A serine at the start of a helix, flanked by an aspartate and a valine, is the most distinctive residue of this site on a carrier domain-containing protein from Actinokineospora.

Target sequence: MCISHEIAGMVRQVAQSCGGQVPEIGPNATLEGDLRFDSVDLAALQAALARRFGPGVDLPAHVNSLPLEAIIGLTVADVVDHVRAAVAG

Starting nanobody (VHH): EVQLVESGGGLVKPGGSLRLSCAASGFPYFFSTDAWFRQAPGKEREFVSKITFLFFTKYADSVKGRFTISRDNAKNSLYLQMNSLRAEDTAVYYCARVFLPGGELVEIWGQGTLVTVSS

Co-folded model of the target and the binder:
């Protein structure tokens, strides 16, 4: 299973806890706009990412380094790219 | 350090209106949620309304249609417009912010502002 499929699964698990419906999660789905993530959801996703890929993955720190427009539009694909970069380092 | 300060409480007759404000000392964090809660004498604190970083809102059933939450990011202020006030709306109103500045959730509360709805 590739990293993108694993991360999409984690995002699905977090999204399911919010609404009970299982939305279609494509790479272009935005975390806050499409999936309605808040800080609790982001914390849950970070915990899942760190458990699977190690403490070098720090999604909140990455998000805090981005300009506002990039954060508003943060997608599942962007999360995958960040994890790939963190693991490669 | 982020601080939240409520204002705008007071005495108002049933059917009247008030606008509460919550001034924040720092900008909203990404993915943060700002909220209003209230606590009537002898009761537990209860949820009133929330607004997310992208302005998605939610309301307690008891206030839907009467209260409107809003946020002005330029002024770093949260508001609660309260219309058609009833005696049961009498409470101390608190603003709160939940955010994730690092690896742990942070929850910050204001001091509260008293709203009294009475003839």
């Amino acid at each position: 299973m590739c990293i993108s499929h694993e991360i999409a699964g984690m995002v699905r698990q977090v999204a399911q806890s919010c609404g009970g419906q299982v939305p279609e999660i494509g790479p272009n789905a935005t975390l806050e706009g499409d999936l309605r993530f808040d800080s609790v959801d982001l914390a849950a996703l970070q915990a899942a990412l760190a458990r699977r890929f190690g403490p070098g993955v720090d999604l909140p720190a990455h998000v805090n380094s981005l300009p506002l427009e990039a954060i508003i539009g943060l997608t599942v694909a962007d999360v995958v790219d960040h994890v790939r970069a963190a693991v490669a380092g | 350090e982020v601080q939240l300060v409520e204002s705008g409480g007071g005495l108002v007759k049933p059917g009247g209106s008030l606008r509460l404000s919550c001034a924040a000392s720092g900008f909203p964090y990404f993915f943060s949620t700002d909220a209003w809660f209230r606590q009537a004498p002898g009761k537990e604190r209860e949820f009133v309304s929330k607004i997310t970083f992208l302005f998605f809102t939610k309301y307690a059933d008891s206030v839907k249609g009467r209260f409107t939450i809003s946020r002005d990011n330029a002024k770093n202020s949260l508001y609660l417009q309260m219309n058609s006030l009833r005696a049961e709306d009498t409470a101390v109103y608190y603003c709160a912010r939940v955010f994730l500045p690092g690896g742990e959730l942070v929850e910050i509360w204001g001091q509260g502002t008293l709203v009294t709805v009475s003839s």

All structures and changes in binding described here come from computation, not experiment. Residues are numbered sequentially along each chain. Mutations are always in the nanobody, and each design is built from, and compared with, the best so far, called the reference.

Design 1 introduces Y29K/F30N/V98W/L100F into CDR1 and CDR3. The starting nanobody has no reliable placement, so its contacts are unknown. The set is expected to enhance affinity and becomes the reference. Phe100 lies against target Ser39, Leu42, Ala43 and Pro60, its backbone hydrogen-bonding to Asn64. Trp98 covers target Val40 and makes a backbone hydrogen bond to Ser39. Lys29 and Asn30 make little contact, so the two rings are the likelier contributors, though neither is tested alone.

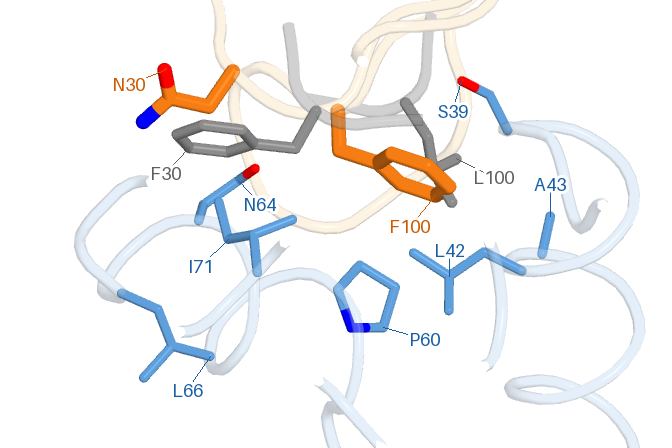
L100F and F30N near target Ser39, Leu42, Pro60 and Ile71, with old side chains gray, new ones orange and target residues blue. These views use one predicted model apiece and draw its polar contacts as dashes; the text goes by what most predictions agree on, which may be fewer bonds.

Design 2 applies N30F/G103S. Asn30 only grazes target Asn64, Leu66 and Ile71, as Gly103 does Asp58 and Pro60. The modelled interaction gets stronger, and both mutations stay. Phe30 meets target Val63, Asn64 and Ile71, while Ser103 hydrogen-bonds to Asp58. Binder Phe31 gains a backbone hydrogen bond to target Ser39 as Thr33 loses one, and binder Phe53 leaves Ile71. Either nonpolar burial or the new bonds could explain the gain.

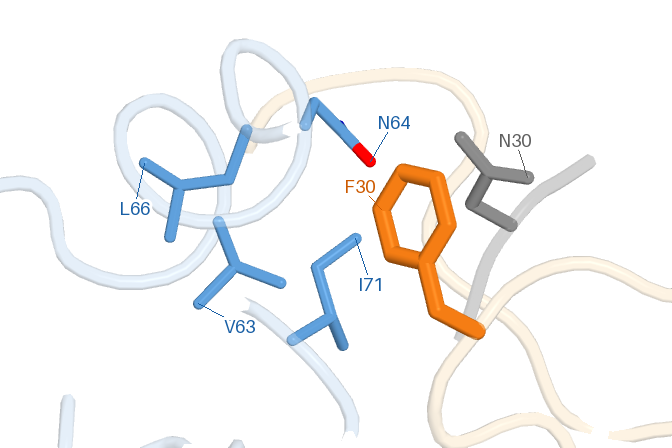
N30F beside target Val63, Asn64 and Ile71.

Design 3 carries F30N/K50N/T52Y/F56E. Phe30 touches target Val63, Asn64 and Ile71. In CDR2, Lys50 forms a salt bridge with target Asp38, Thr52 hydrogen-bonds to Glu32, and Phe56 rests on Glu32, Gly33 and Arg36. This is a far poorer predicted binder, with no dependable placement, and is discarded. Removing a positive charge and adding a negative one probably suits this acidic patch badly.

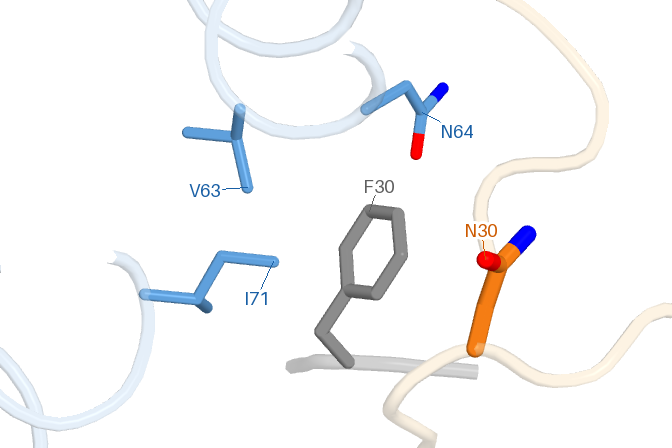
F30N, overlaid on the reference pose, near target Val63, Asn64 and Ile71.

Design 4, K50N/F56W/L105S, changes the same lysine and CDR2 ring, plus Leu105, which contacts target Ser39, Val40 and Ala43. It is expected to reduce affinity sharply, so design 2 remains the reference. No convincing complex emerges. Losing the salt bridge to target Asp38 is a suspect shared with design 3, although K50N is never tried alone.

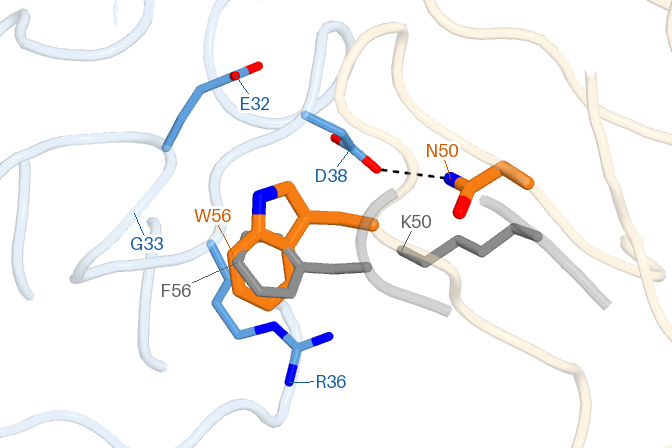
F56W and K50N near target Glu32, Arg36 and Asp38.

Design 5 combines T33V/T52N/F56Y/F100L. Thr33 touches target Asp38 and hydrogen-bonds to Ser39, Thr52 and Phe56 meet Glu32, and Phe100 covers the patch around Leu42. The modelled interaction gets much weaker, and nothing is kept. With no trustworthy structure the cause is uncertain, but leucine may fill that patch less well than a ring.

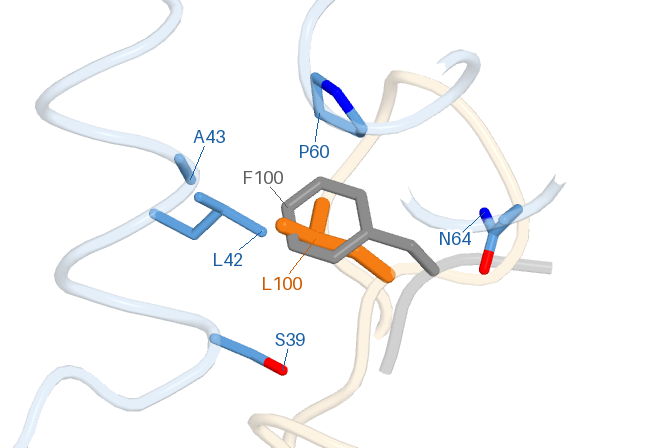
F100L against target Ser39, Leu42, Ala43 and Pro60.

Design 6 is T33V/L54R/F56Y/W98F. Besides repeating two mutations, it replaces Leu54, which lies on target Glu32 and Ile72, and Trp98, on Val40. It is a better predicted binder and the new reference. Arg54 keeps both neighbours and adds a salt bridge to target Glu32, a plausible but unisolated source of the gain. Val33 and Phe98 still touch target Asp38 and Val40, respectively, but no longer bond to Ser39. Tyr56 rests on target Glu32 and Arg36, and binder Phe30 trades Val63 and Asn64 for Glu32, Leu68 and Ile72. Because T33V/F56Y is tolerated here, suspicion for design 5 shifts toward T52N or F100L.

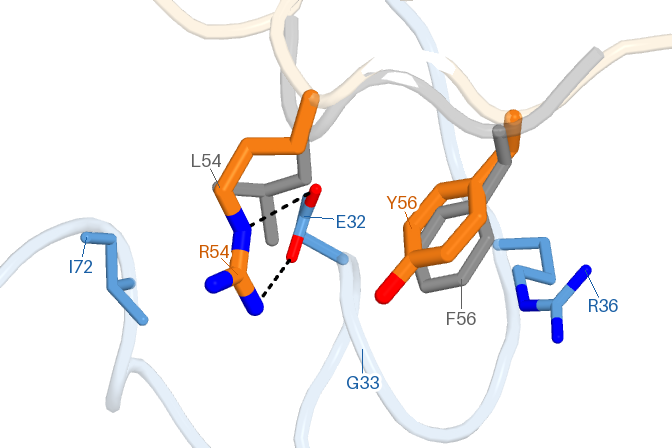
L54R and F56Y near target Glu32, Arg36 and Ile72.

Design 7 makes only G102I, at a glycine whose backbone hydrogen-bonds to target Asn64. It is expected to be a much weaker binder and is set aside. Ile102 merely brushes target Asp58, Pro60, Ala61 and Asn64. Binder Phe100 loses its own backbone bond to Asn64, although it gains target Gln46 and Leu105 gains Val40. The branched side chain may fit this loop's shape poorly.

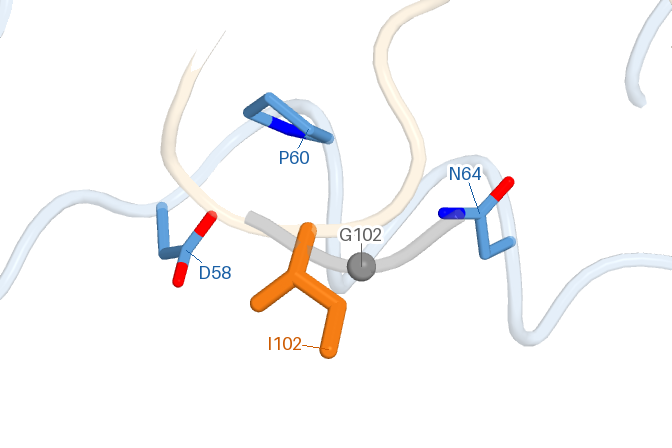
G102I near target Asp58, Pro60 and Asn64.

Design 8 tries P28T/P101E/G102I. Pro28 has no lasting target contact, while Pro101 skims target Asn64, the partner of Gly102. The trio is expected to enhance affinity and is carried forward. Ile102 now settles on target Ala61, and neither Thr28 nor Glu101 makes steady contact. Phe100 again loses its bond to target Asn64, so that loss alone cannot explain design 7. Perhaps removing the adjacent proline lets the loop accommodate isoleucine, though P28T may also matter. A mutation's value can depend on its company.

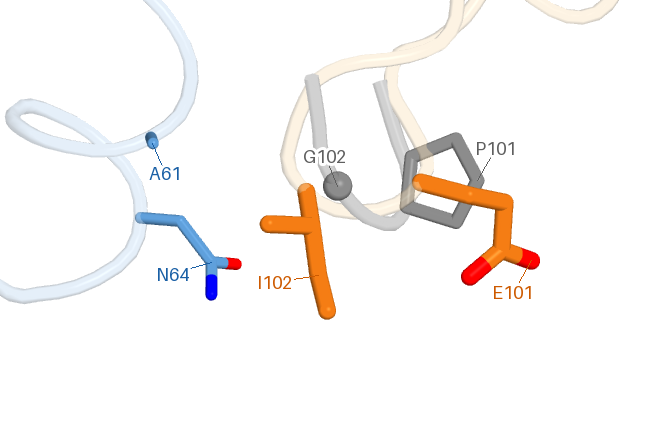
G102I and P101E beside target Ala61 and Asn64.

Design 9 makes T52S, at a threonine now only lightly touching target Asp38. Predicted affinity is essentially unchanged, and the reference keeps threonine. Ser52 has no persistent contact, suggesting that the missing methyl group contributes little here.

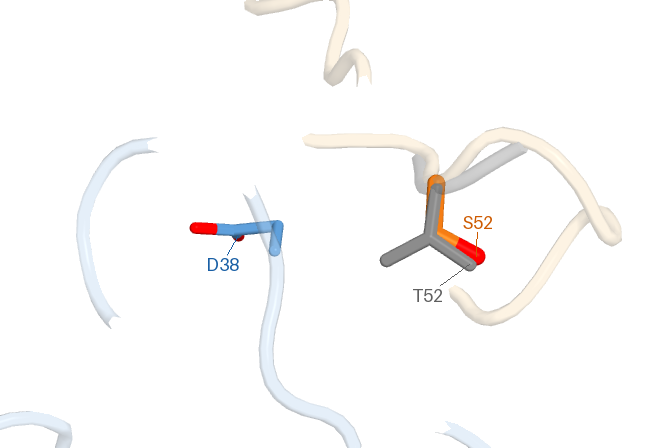
T52S near target Asp38.

Design 10 tests Y56L, replacing the ring that spans target Glu32 and Arg36. The modelled interaction gets weaker, so tyrosine stays. Leu56 reaches only Arg36, and a broad, flat ring probably covers both long target side chains better.

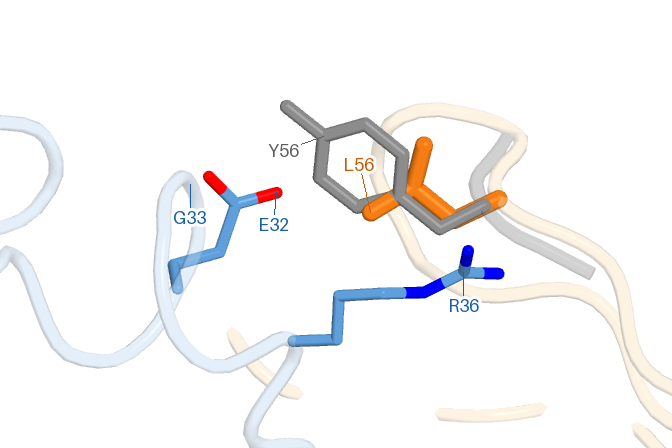
Y56L beside target Glu32, Gly33 and Arg36.

Design 11, Y56R/F100G, alters that same tyrosine and the ring on target Ser39, Leu42, Ala43 and Pro60. It is a far poorer predicted binder and is dropped. The nanobody cannot be placed reliably. Glycine would leave the nonpolar patch uncovered, and arginine might be repelled by target Arg36.

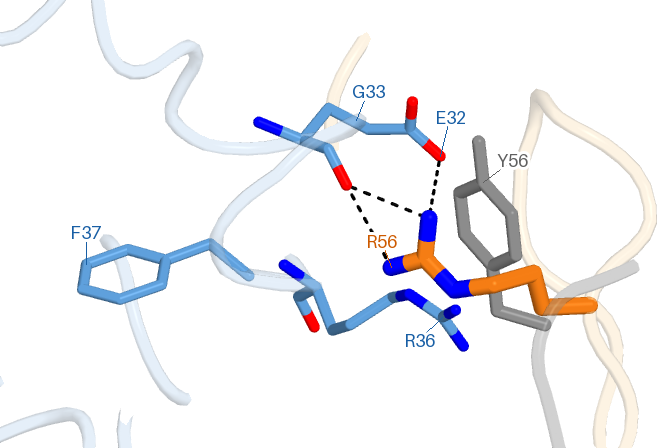
Y56R near target Glu32, Arg36 and Phe37.

Design 12 introduces F30Y/R54F/F99Y/F100Y. Phe30 and Phe100 occupy the target's Ile71 and Leu42 patches, Arg54 pairs with Glu32, and Phe99 grazes Ser39. The set is expected to reduce affinity greatly and is not kept. No clear binding arrangement remains. Burying hydroxyl groups on nonpolar surfaces could be costly, as could losing the salt bridge.

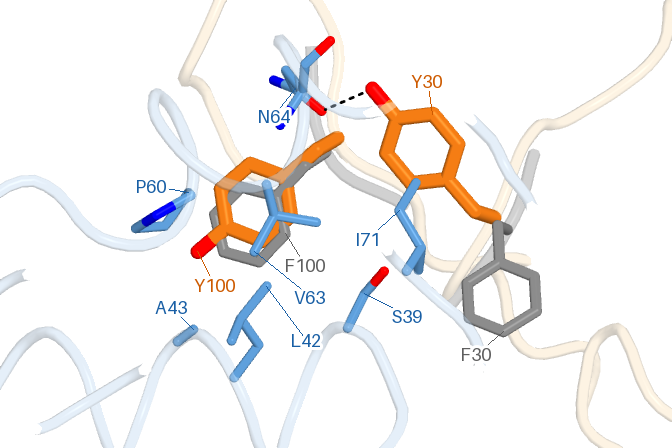
F100Y and F30Y near target Leu42, Pro60, Val63 and Ile71.

Design 13 applies F31S/Y56R/S103A. Phe31 nestles among target Glu32, Phe37, Asp38, Leu42, Val63 and Ile71, with its backbone bonded to Ser39. Tyr56 covers target Glu32 and Arg36, and Ser103 bonds to Asp58. The modelled interaction gets far weaker, leaving design 8 as the reference. No credible complex is found. Removing such a well-surrounded ring is a likely cause, but the other mutations may share the blame.

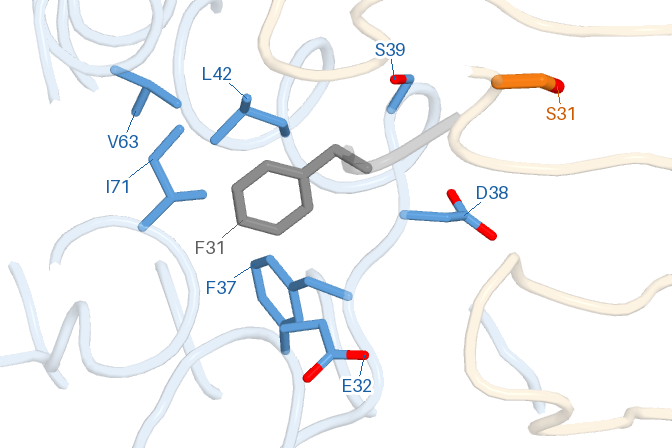
F31S, overlaid on the reference pose, among target Phe37, Ser39, Leu42, Val63 and Ile71.

Design 14 makes L105Y, where leucine touches target Ser39 and Ala43. It is expected to be a stronger binder and becomes the reference. Tyr105 also reaches target Val40, and binder Arg54 regains Ile72. Leucine reaches Val40 in some designs too, so the advantage probably lies in the ring's fuller coverage of this helix.

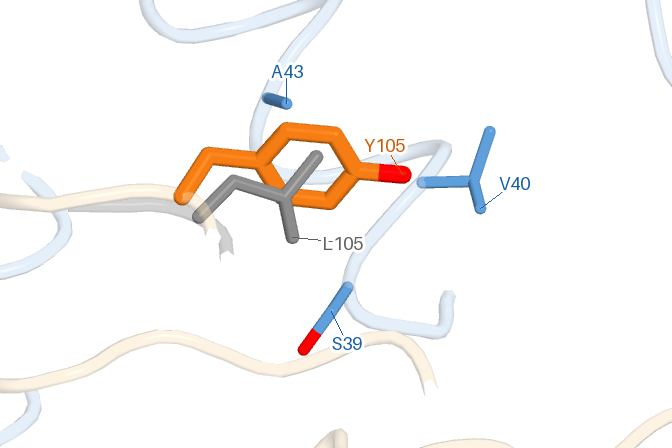
L105Y against target Ser39, Val40 and Ala43.

Design 15 carries F30Y/F100L/I102G/Y105L, at residues resting on the target around Ile71, Leu42, Ala61 and Val40, respectively. This is a much poorer predicted binder, and the reference stands. Tyr30 loses target Glu32 and Ile72, Leu100 loses Ala43, and Gly102 loses Ala61, while Leu105 keeps the same neighbours. Thinner packing at several positions plausibly adds up.

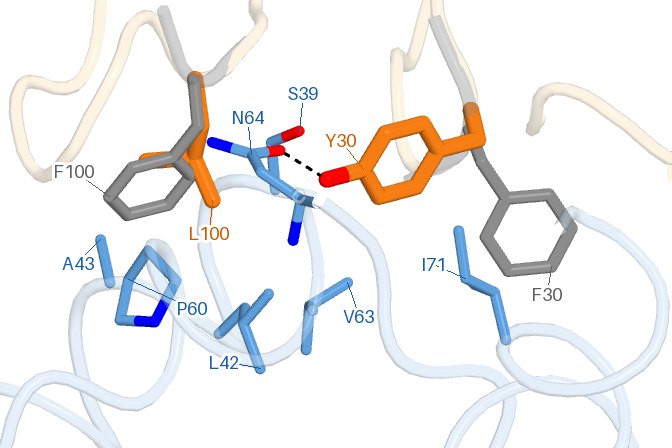
F30Y and F100L near target Leu42, Ala43, Pro60 and Ile71.

Design 16 combines F30R/R54Y/F98L. Phe30 contacts target Glu32, Leu68, Ile71 and Ile72, Arg54 meets Glu32 and Ile72, and Phe98 covers Val40. The mutations are expected to reduce affinity steeply and are discarded. Their new contacts cannot be determined, but putting a charge on a largely nonpolar patch while removing a salt bridge and a ring is probably unfavorable.

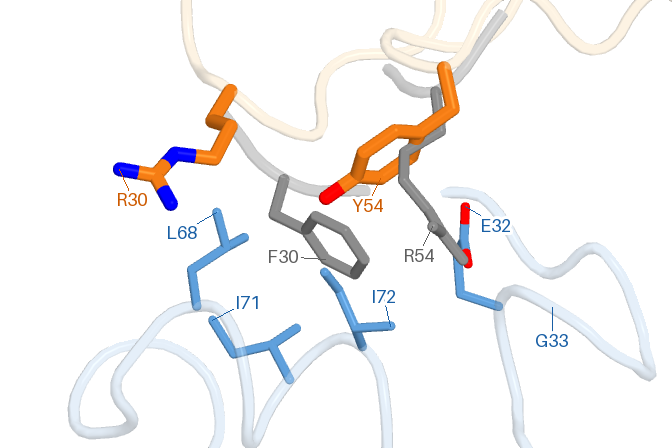
R54Y and F30R, overlaid on the reference pose, near target Glu32, Leu68, Ile71 and Ile72.

Design 17 tests F98N, replacing the ring on target Val40. It is expected to be a far weaker binder, so phenylalanine stays. Asn98 still touches Val40 and adds a backbone hydrogen bond to target Ser39, yet binder Arg54 and Ile102 lose Ile72 and Ala61. Aromatic bulk here, also present with the earlier tryptophan, may help seat the wider interface.

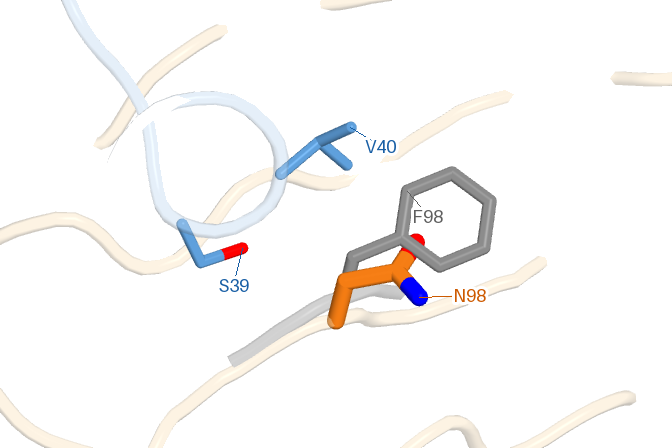
F98N beside target Ser39 and Val40.

The best overall is design 14, a far better predicted binder than the start, with a confidently modelled interface. It carries P28T/Y29K/T33V/L54R/V98F/L100F/P101E/G102I/G103S/L105Y.

Final sequence: EVQLVESGGGLVKPGGSLRLSCAASGFTKFFSVDAWFRQAPGKEREFVSKITFRFYTKYADSVKGRFTISRDNAKNSLYLQMNSLRAEDTAVYYCARFFFEISEYVEIWGQGTLVTVSS

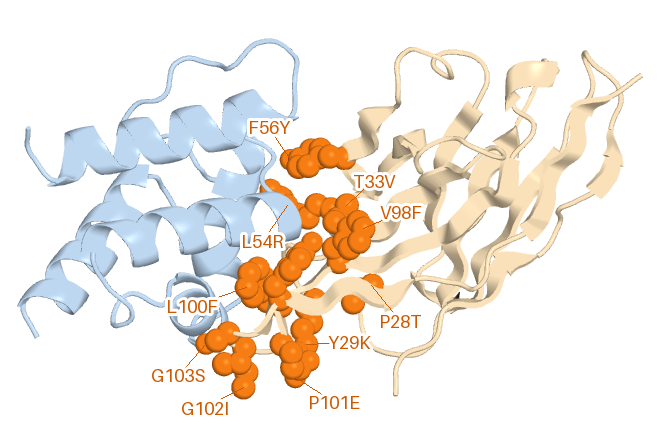
The final complex, with the target pale blue, the binder pale orange and side chains that differ from the start as orange spheres.

The predictions favor a binder that surrounds target Ser39 with aromatic rings. In CDR1, Phe31 bonds to that serine through its backbone and sits among target Phe37, Leu42 and Val63, while Phe30 covers Leu68, Ile71 and Ile72. In CDR3, Phe98, Phe100 and Tyr105 cover target Val40, Leu42, Ala43 and Pro60, supported by Ile102 on Ala61 and Ser103 on Asp58. In CDR2, the favored pattern is positive charge at Lys50 and Arg54, facing target Asp38 and Glu32, with a ring at binder position 56 across Glu32 and Arg36.

Single mutations support the rings at positions 56, 98 and 105 most directly, while the other preferences rest on contacts and combined mutations. The predictions argue against shrinking the interface rings, adding polarity at positions 30 or 100, removing the salt bridges, or introducing Ile102 without its accompanying proline replacements.